Substitutions in a minibinder against archaeal thymidylate synthase

The target is an archaeal thymidylate synthase, or possibly one domain of it: MKISIVTDGPYGERAYATIKEEFDCDYIVMDAPTSTFMDEIDLPPETLAQLEKADIVITYTLHPDLTLDLVDALHDKVEWIIVGAWRGDGFKNQLESYGNVTCPENMCDLSENGNPVFDKFVSKFGRPIVRVNCQGAKVVEVKVLRCSPCGSTKFVAEEMVGEPKETLPVRAGLRIQHYPCRAPKMRLFADDECKKELAANFHKKAFEDALKKDNNNN

The starting minibinder has 67 residues: GRSRRVEYLIYIYLSWAPHELEELAFRGDYEEAERKIKEYIKEFAEMGLFTEEELKEVKEEFEKEYL

Modelled complex:
Amino acid sequence: MKISIVTDGPYGERAYATIKEEFDCDYIVMDAPTSTFMDEIDLPPETLAQLEKADIVITYTLHPDLTLDLVDALHDKVEWIIVGAWRGDGFKNQLESYGNVTCPENMCDLSENGNPVFDKFVSKFGRPIVRVNCQGAKVVEVKVLRCSPCGSTKFVAEEMVGEPKETLPVRAGLRIQHYPCRAPKMRLFADDECKKELAANFHKKAFEDALKKDNNNN
Amino acid sequence: GRSRRVEYLIYIYLSWAPHELEELAFRGDYEEAERKIKEYIKEFAEMGLFTEEELKEVKEEFEKEYL
Repeated sequence: MKISIVTDGPYGERAYATIKEEFDCDYIVMDAPTSTFMDEIDLPPETLAQLEKADIVITYTLHPDLTLDLVDALHDKVEWIIVGAWRGDGFKNQLESYGNVTCPENMCDLSENGNPVFDKFVSKFGRPIVRVNCQGAKVVEVKVLRCSPCGSTKFVAEEMVGEPKETLPVRAGLRIQHYPCRAPKMRLFADDECKKELAANFHKKAFEDALKKDNNNN
Repeated sequence: GRSRRVEYLIYIYLSWAPHELEELAFRGDYEEAERKIKEYIKEFAEMGLFTEEELKEVKEEFEKEYL
């Protein structure tokens, strides 16, 4: 399965570094448009030809006209499009109207939707799933079964080895809040500041669930 | 009020600034983060697209989040 990540700005690099460990993955950087509104779309034919080879395209483009033009050009060429950076419910609804486009609030909240290609991707990347092995009150191993696309799950899993199991979910969640989030975190005046809290809660829950399974396997 | 075009430019520039500042704070490089905050606020002021209140808000938010 082939994944292409496309960006016009600072986002997508950590997702590329993370996703390429599991799938054949390209990282494509486009020039940012110089205008908020574009009458003429300059999508280089060679870039489109490369993106069309993917099974899934993940966009981190910040310019909304570029994002729309990519989705419009690709929705009937690839199996699924995941839009990692977007603003406004109206824009989200427009993009998702194609039926094979997902605009998540958090990339770390992706889960299965019934499409075989999309579900193969989210079997590895999306809402975190971990397994923990403990020796007494101490965490001795953390296995990441499903990683956040930005890699925060793997980062936290590595840090939690050797820590007390009693405080593990809270410590993991707190650590996620300090991890560099690669989705737009802040907008002037109108941004929903709870995106990091949601990511932290997904990870806290993942570790809570993992501790329940470890106890039940004893 | 701000036009949709100006709001979008603020969104783009704030996305680049939080990206850099978050990486500096994650590394613990708070002296460089403070320097970059001052540089971004000066650049935003020179653009002429932000009110003084907006610049103060952005500066306070950056300092709160990354320092």

Every structure shown, and every gain, loss or neutral effect, is computed rather than measured.

1. The first variant changes E to D at position 22, in the binder's first helix, and predicted affinity is about the same. The shorter acid still rests against target P180 and forms a salt bridge with target K196, so either length seems to serve. The starting design remains the best design so far.

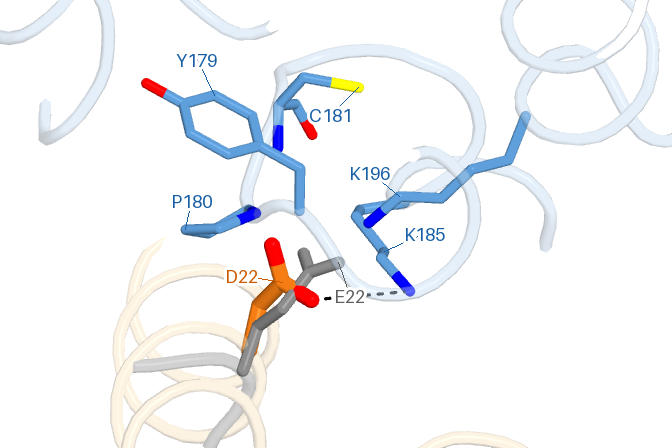
E to D at position 22, with the old side chain gray, the new one orange, and target residues, including P180 and K196, blue. Here and below, any dashes link polar atoms that lie close in one sampled model; some don't hold up in repeat predictions, and the text doesn't count them.

2. With P to G at position 18, predicted affinity rises. Neither residue makes a lasting contact with the target, so the contacts offer no explanation. Removing a proline from within the first helix may ease backbone strain. G18 is carried forward.

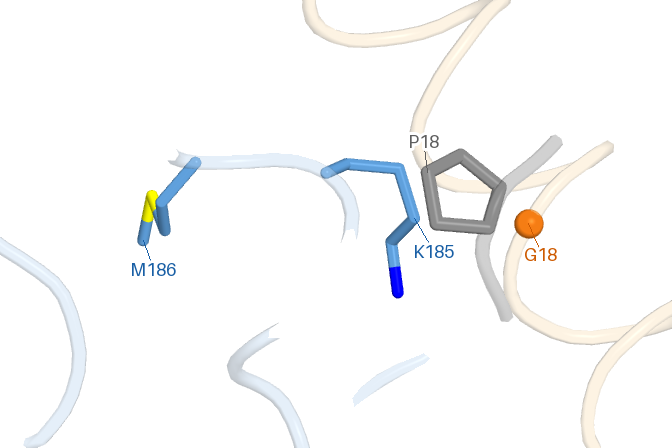
P to G at position 18, with target K185 and M186.

3. Combining Y to N at position 11 with W to Q at position 16 is predicted to impair binding. Binder Y11 lies against target L62 and M186, whereas asparagine only grazes target R87. Binder W16 covers target G9 and P10, and glutamine finds no steady partner. Losing aromatic surface probably matters, though the two effects cannot be separated. Both substitutions are dropped.

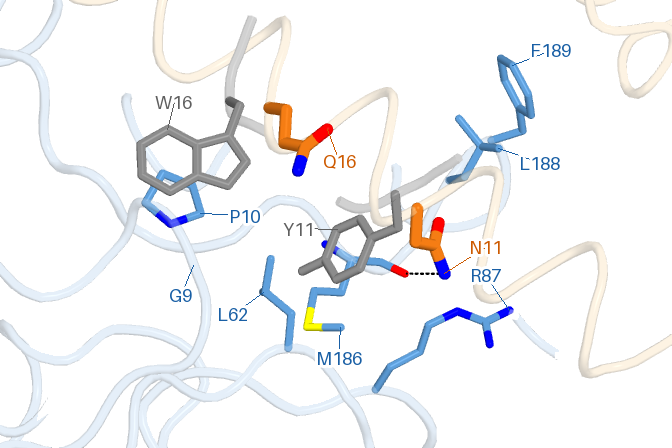
Y to N at position 11 and W to Q at position 16, with target G9, P10, L62, R87 and M186.

4. E to W at position 7, together with E to D at position 23, is disfavored by the calculation. The tryptophan gains contact with target R87 and F189. The aspartate keeps the salt bridge to target R14 but no longer reaches target P180. That lost packing may be the cost, or the bulky tryptophan may fit poorly. Neither is kept.

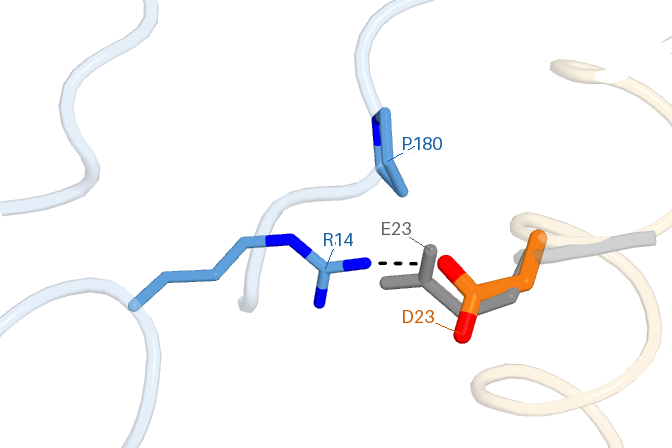
E to D at position 23, with target R14 and P180.

5. This variant changes L to Y at position 14, S to T at position 15 and E to F at position 23, and predicted affinity falls sharply. The binder cannot be placed reliably, so its new contacts are unknown. In the best design so far, L14 touches target L188 and F189, S15 touches target Y11, and E23 pairs with target R14. Phenylalanine cannot supply that charge, which is one plausible cause. The variant is discarded.

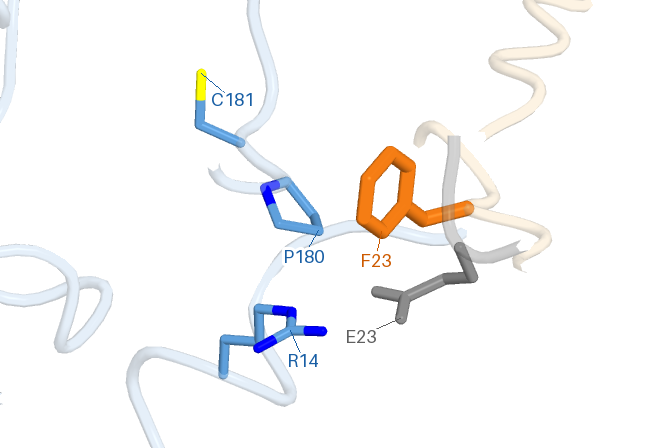
E to F at position 23, laid onto the earlier design's pose, with target R14 and P180.

6. A to F at position 25 and E to N at position 65 are together predicted to be advantageous. The alanine has no stable contact, while the larger phenylalanine reaches target H178. In the binder's third helix, N65 gives up only a faint contact with target K196. Ring packing against the histidine is the likelier source of the gain, although neither substitution is tested alone. Both are carried forward.

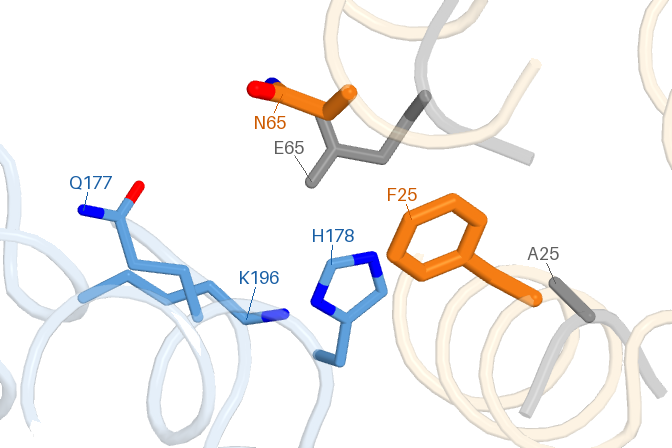
A to F at position 25 and E to N at position 65, with target H178 and K196.

7. S to N at position 15 is predicted to be tolerated. Both residues sit against target Y11 and L62 and make a backbone hydrogen bond with that tyrosine. Asparagine adds a further hydrogen bond to it, perhaps offset by the cost of taking an amide out of water. The best design so far keeps serine.

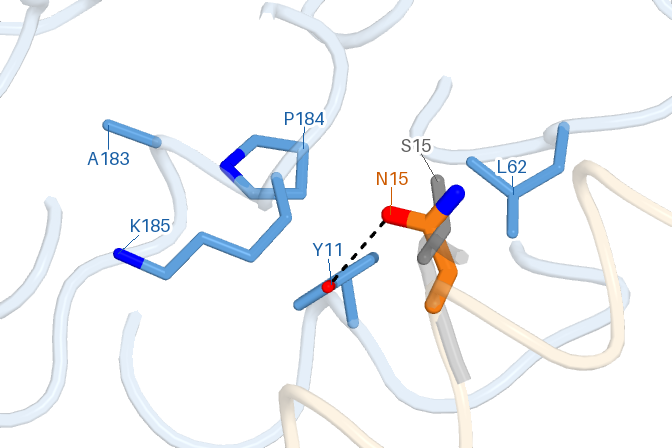
S to N at position 15, with target Y11 and L62.

8. After R to K at position 5 and F to A at position 26, predicted affinity is far lower, and no dependable binding arrangement emerges. Beforehand, binder R5 leans on target F37, and binder F26 nestles among target F155, Y179 and P180. Lysine preserves the charge, whereas alanine removes a whole ring from a hydrophobic patch, making position 26 the stronger suspect. Neither substitution stays.

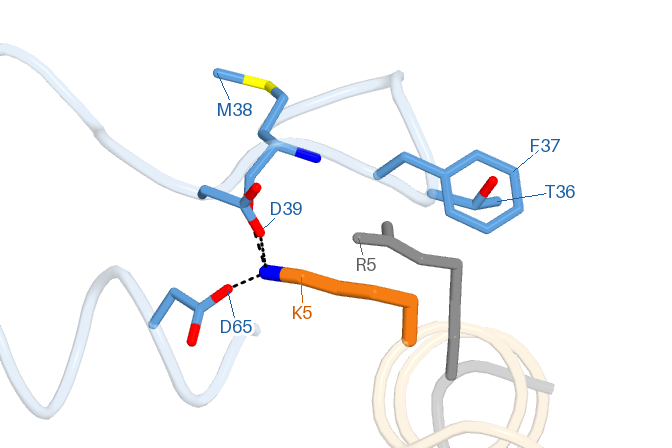
R to K at position 5, with target T36, F37 and M38.

9. R to T at position 5, H to I at position 19 and E to W at position 22 are jointly predicted to be damaging. Binder position 5 trades target F37 for T36, and I19 retains the contacts with target P10 and Y11. The tryptophan meets target Y179 and P180 and hydrogen bonds to the backbone of target H178, but forfeits the salt bridge to target K196. The binder also shifts, and its S15 loses the hydrogen bond to target Y11. The new contacts apparently fail to repay these losses, and the variant is set aside.

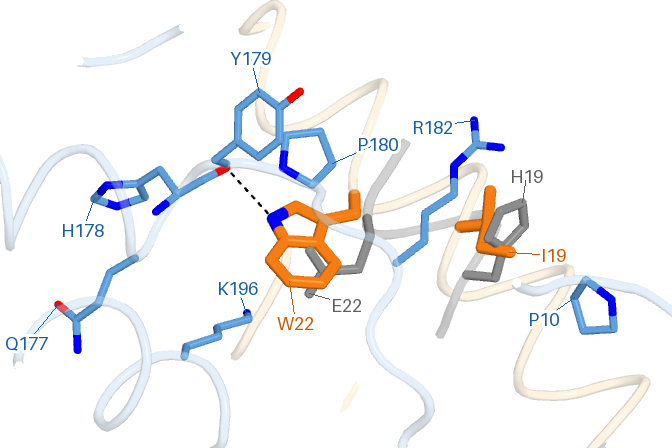
H to I at position 19 and E to W at position 22, with target P10, H178, P180 and K196.

10. The next variant has Y to M at position 8, Y to L at position 11 and E to F at position 22, and the calculation strongly disfavors it. Its position on the target is uncertain. The original tyrosines engage target L62, P64 and R87, while binder E22 bonds to target K196 and the backbone of target C181. Nonpolar replacements cannot reproduce the side-chain hydrogen bonds or the salt bridge, which may contribute. None is retained.

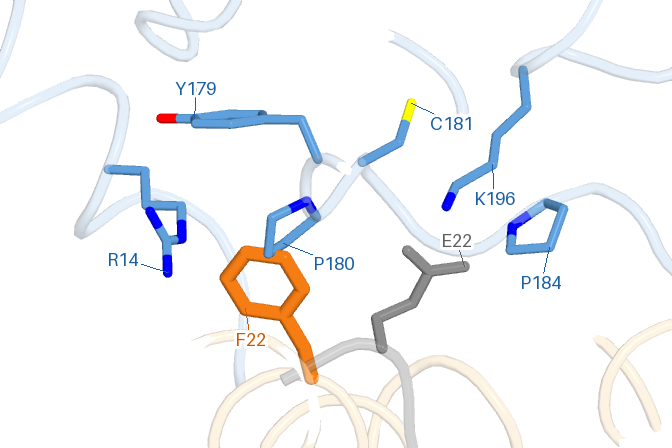
E to F at position 22, laid onto the earlier design's pose, with target P180, C181 and K196.

11. With Y to F at position 11 and S to I at position 15, predicted affinity falls. The phenylalanine only brushes target L62 and R87, where tyrosine sits firmly. The isoleucine adds contact with target P10, but the backbone hydrogen bond to target Y11 disappears as the binder shifts. The tyrosine hydroxyl may help seat the helix, or isoleucine may crowd it. Both substitutions are rejected.

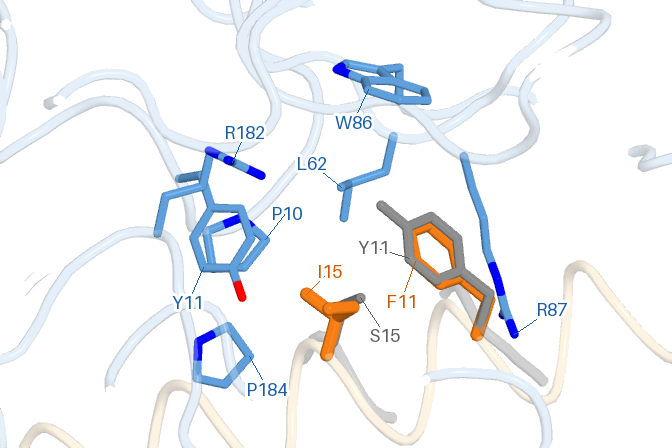
Y to F at position 11 and S to I at position 15, with target P10, Y11, L62 and R87.

12. I to Y at position 12 is predicted to improve binding. Isoleucine hardly reaches target L62, whereas the longer tyrosine lies against target A32 and T34. Elsewhere, binder R4 gains a salt bridge with target D65, although binder S15 and H19 lose some packing. The ring seems to fill unused space beside a target loop, and Y12 joins the best design so far.

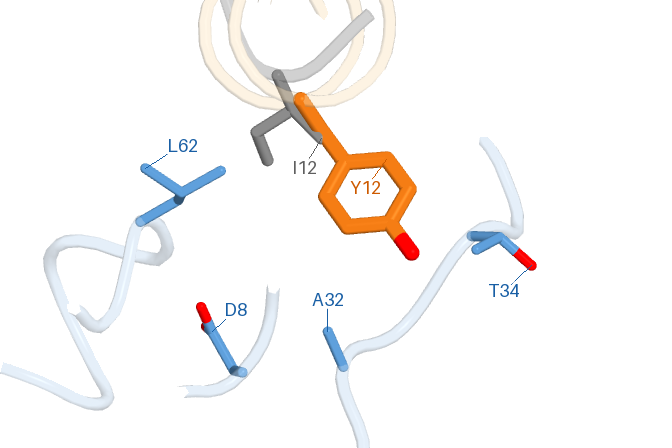
I to Y at position 12, with target A32, T34 and L62.

13. Changing E to D at position 7 and S to V at position 15 leaves predicted affinity essentially level. Either acid makes only glancing contact with target R87. Valine touches target P10 and L62 as well as target Y11, but the wider contact brings no evident benefit in this pairing. Neither is adopted.

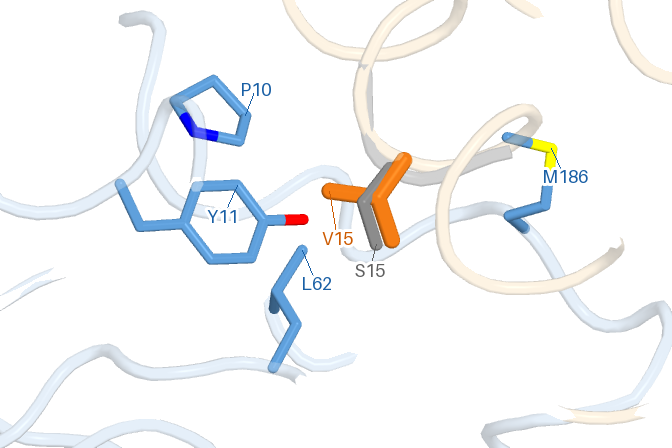
S to V at position 15, with target P10, Y11 and L62.

14. L to P at position 14 is predicted to be severely damaging. Leucine rests on target F189, while proline meets target L188 instead. Along the same helix, binder Y11, S15 and F26 lose contact with target L62, Y11 and Y179, respectively. Proline lacks the backbone hydrogen needed for helical hydrogen bonding, so it probably distorts the main binding helix. Leucine stays.

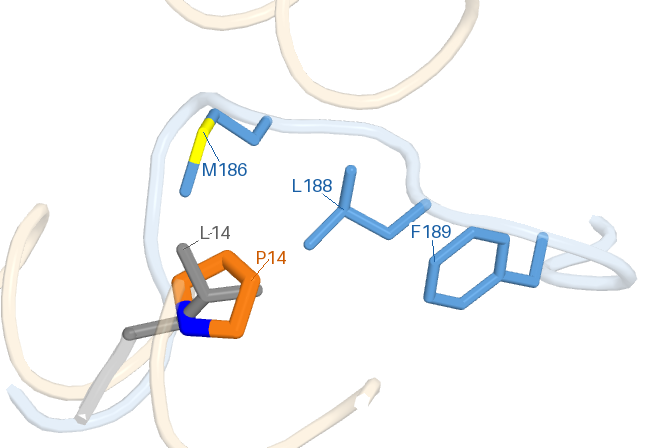
L to P at position 14, with target L188 and F189.

15. For R to L at position 5, S to N at position 15 and G to F at position 28, predicted affinity is higher. Leucine contacts target T36 and D39 in place of M38, and asparagine hydrogen bonds to target Y11. From a binder loop, phenylalanine reaches target H178, where glycine has no regular contact. Since N15 alone is neutral in variant 7, the hydrophobic additions may matter more, though the surrounding design now differs. All three are carried forward.

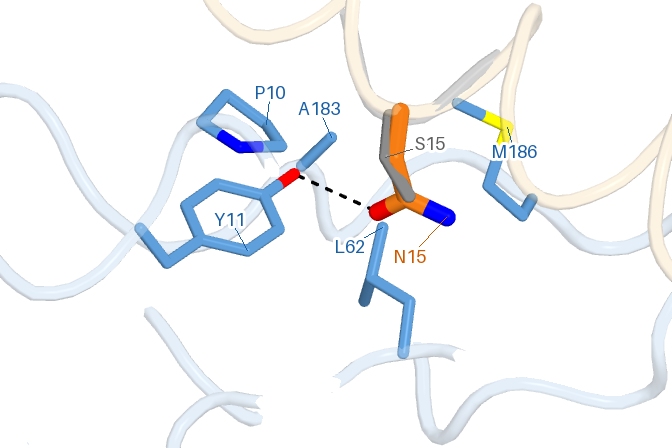
S to N at position 15, with target P10, Y11 and L62.

16. Y to F at position 8 is neutral in the calculation. Without the hydroxyl, the hydrogen bond to the backbone of target P33 is lost, and the ring settles against target L62, H63 and P64. Binder Y12 gains contacts while binder L5 and L9 lose some, so the effects may cancel. Tyrosine is retained.

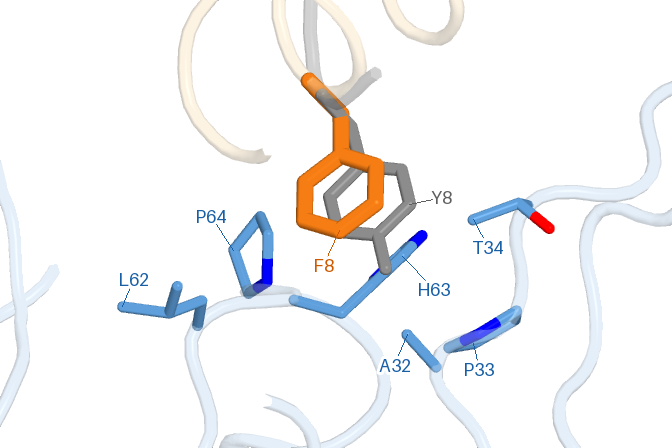
Y to F at position 8, with target P33, L62, H63 and P64.

17. Y to E at position 11, Y to L at position 13 and E to Y at position 61 are predicted to impair binding greatly. Binder Y11 lies among target L62, R87 and F189, but glutamate merely skims the arginine despite their opposite charges. Binder position 13 loses its hydrogen bond to the backbone of target T34, and position 61 swaps a salt bridge with target R187 for contact with target L188. Any of these losses could contribute, and the variant is dropped.

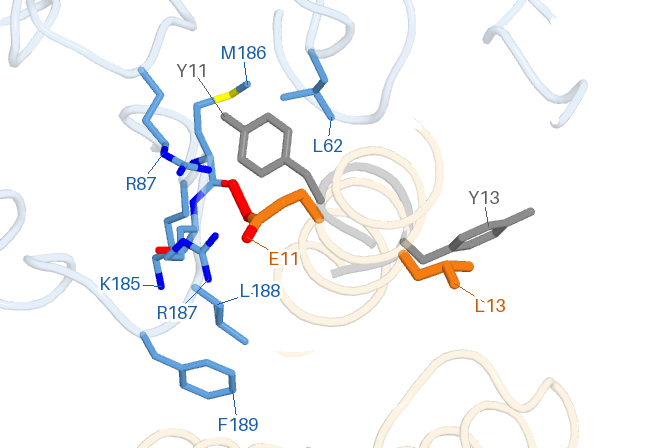
Y to E at position 11 and Y to L at position 13, with target L62, R87 and F189.

18. With Y to I at position 11, E to V at position 22 and F to K at position 28, predicted affinity falls steeply. Isoleucine touches target M186 rather than L62, R87 and F189. Valine stays beside target P180 but cannot form salt bridges with target K185 and K196, and the new lysine loses contact with target H178. Aromatic and charged contacts vanish together, so the cause may be shared. None of the three is kept.

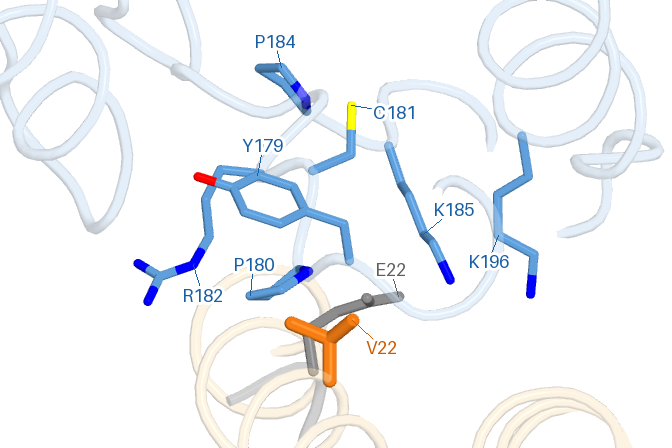
E to V at position 22, with target P180, K185 and K196.

The best design overall is variant 15, whose predicted affinity is far higher than at the start and whose interface is modelled with confidence. It carries the new residues L5, Y12, N15, G18, F25, F28 and N65: GRSRLVEYLIYYYLNWAGHELEELFFRFDYEEAERKIKEYIKEFAEMGLFTEEELKEVKEEFEKNYL

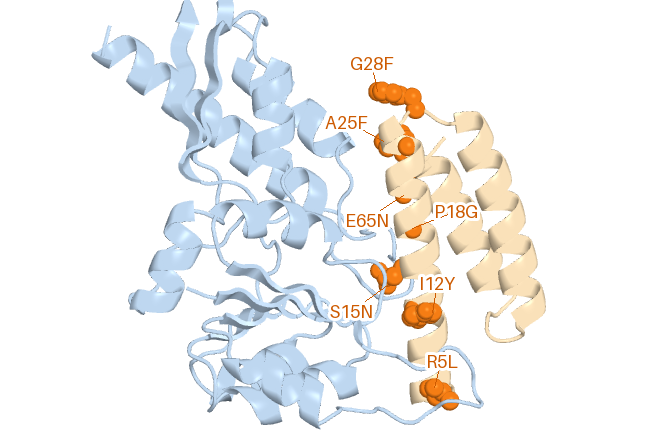
The final complex, with the target pale blue, the binder pale orange and side chains that differ from the start as orange spheres.

Against this target, the predictions favor a first helix rich in aromatic side chains. Binder Y11 meets target L62, R87 and F189, binder W16 covers target G9 and P10, and binder F26 fills the patch at target F155, Y179 and P180. Tyrosine at position 12, beside target T34, and glycine in place of proline at position 18 are the only individually isolated gains. Phenylalanines at positions 25 and 28, against target H178, and leucine at position 5 are favored within combinations.

The predictions also favor acids at binder positions 22 and 23, the first facing target K185 and K196 and the second target R14. Position 22 accepts either acid, position 8 tyrosine or phenylalanine, and position 15 serine, asparagine or valine. They disfavor proline at position 14 and, on the evidence of combined substitutions, replacing binder Y11, stripping the rings from W16 or F26, or exchanging either acid for a hydrophobic residue.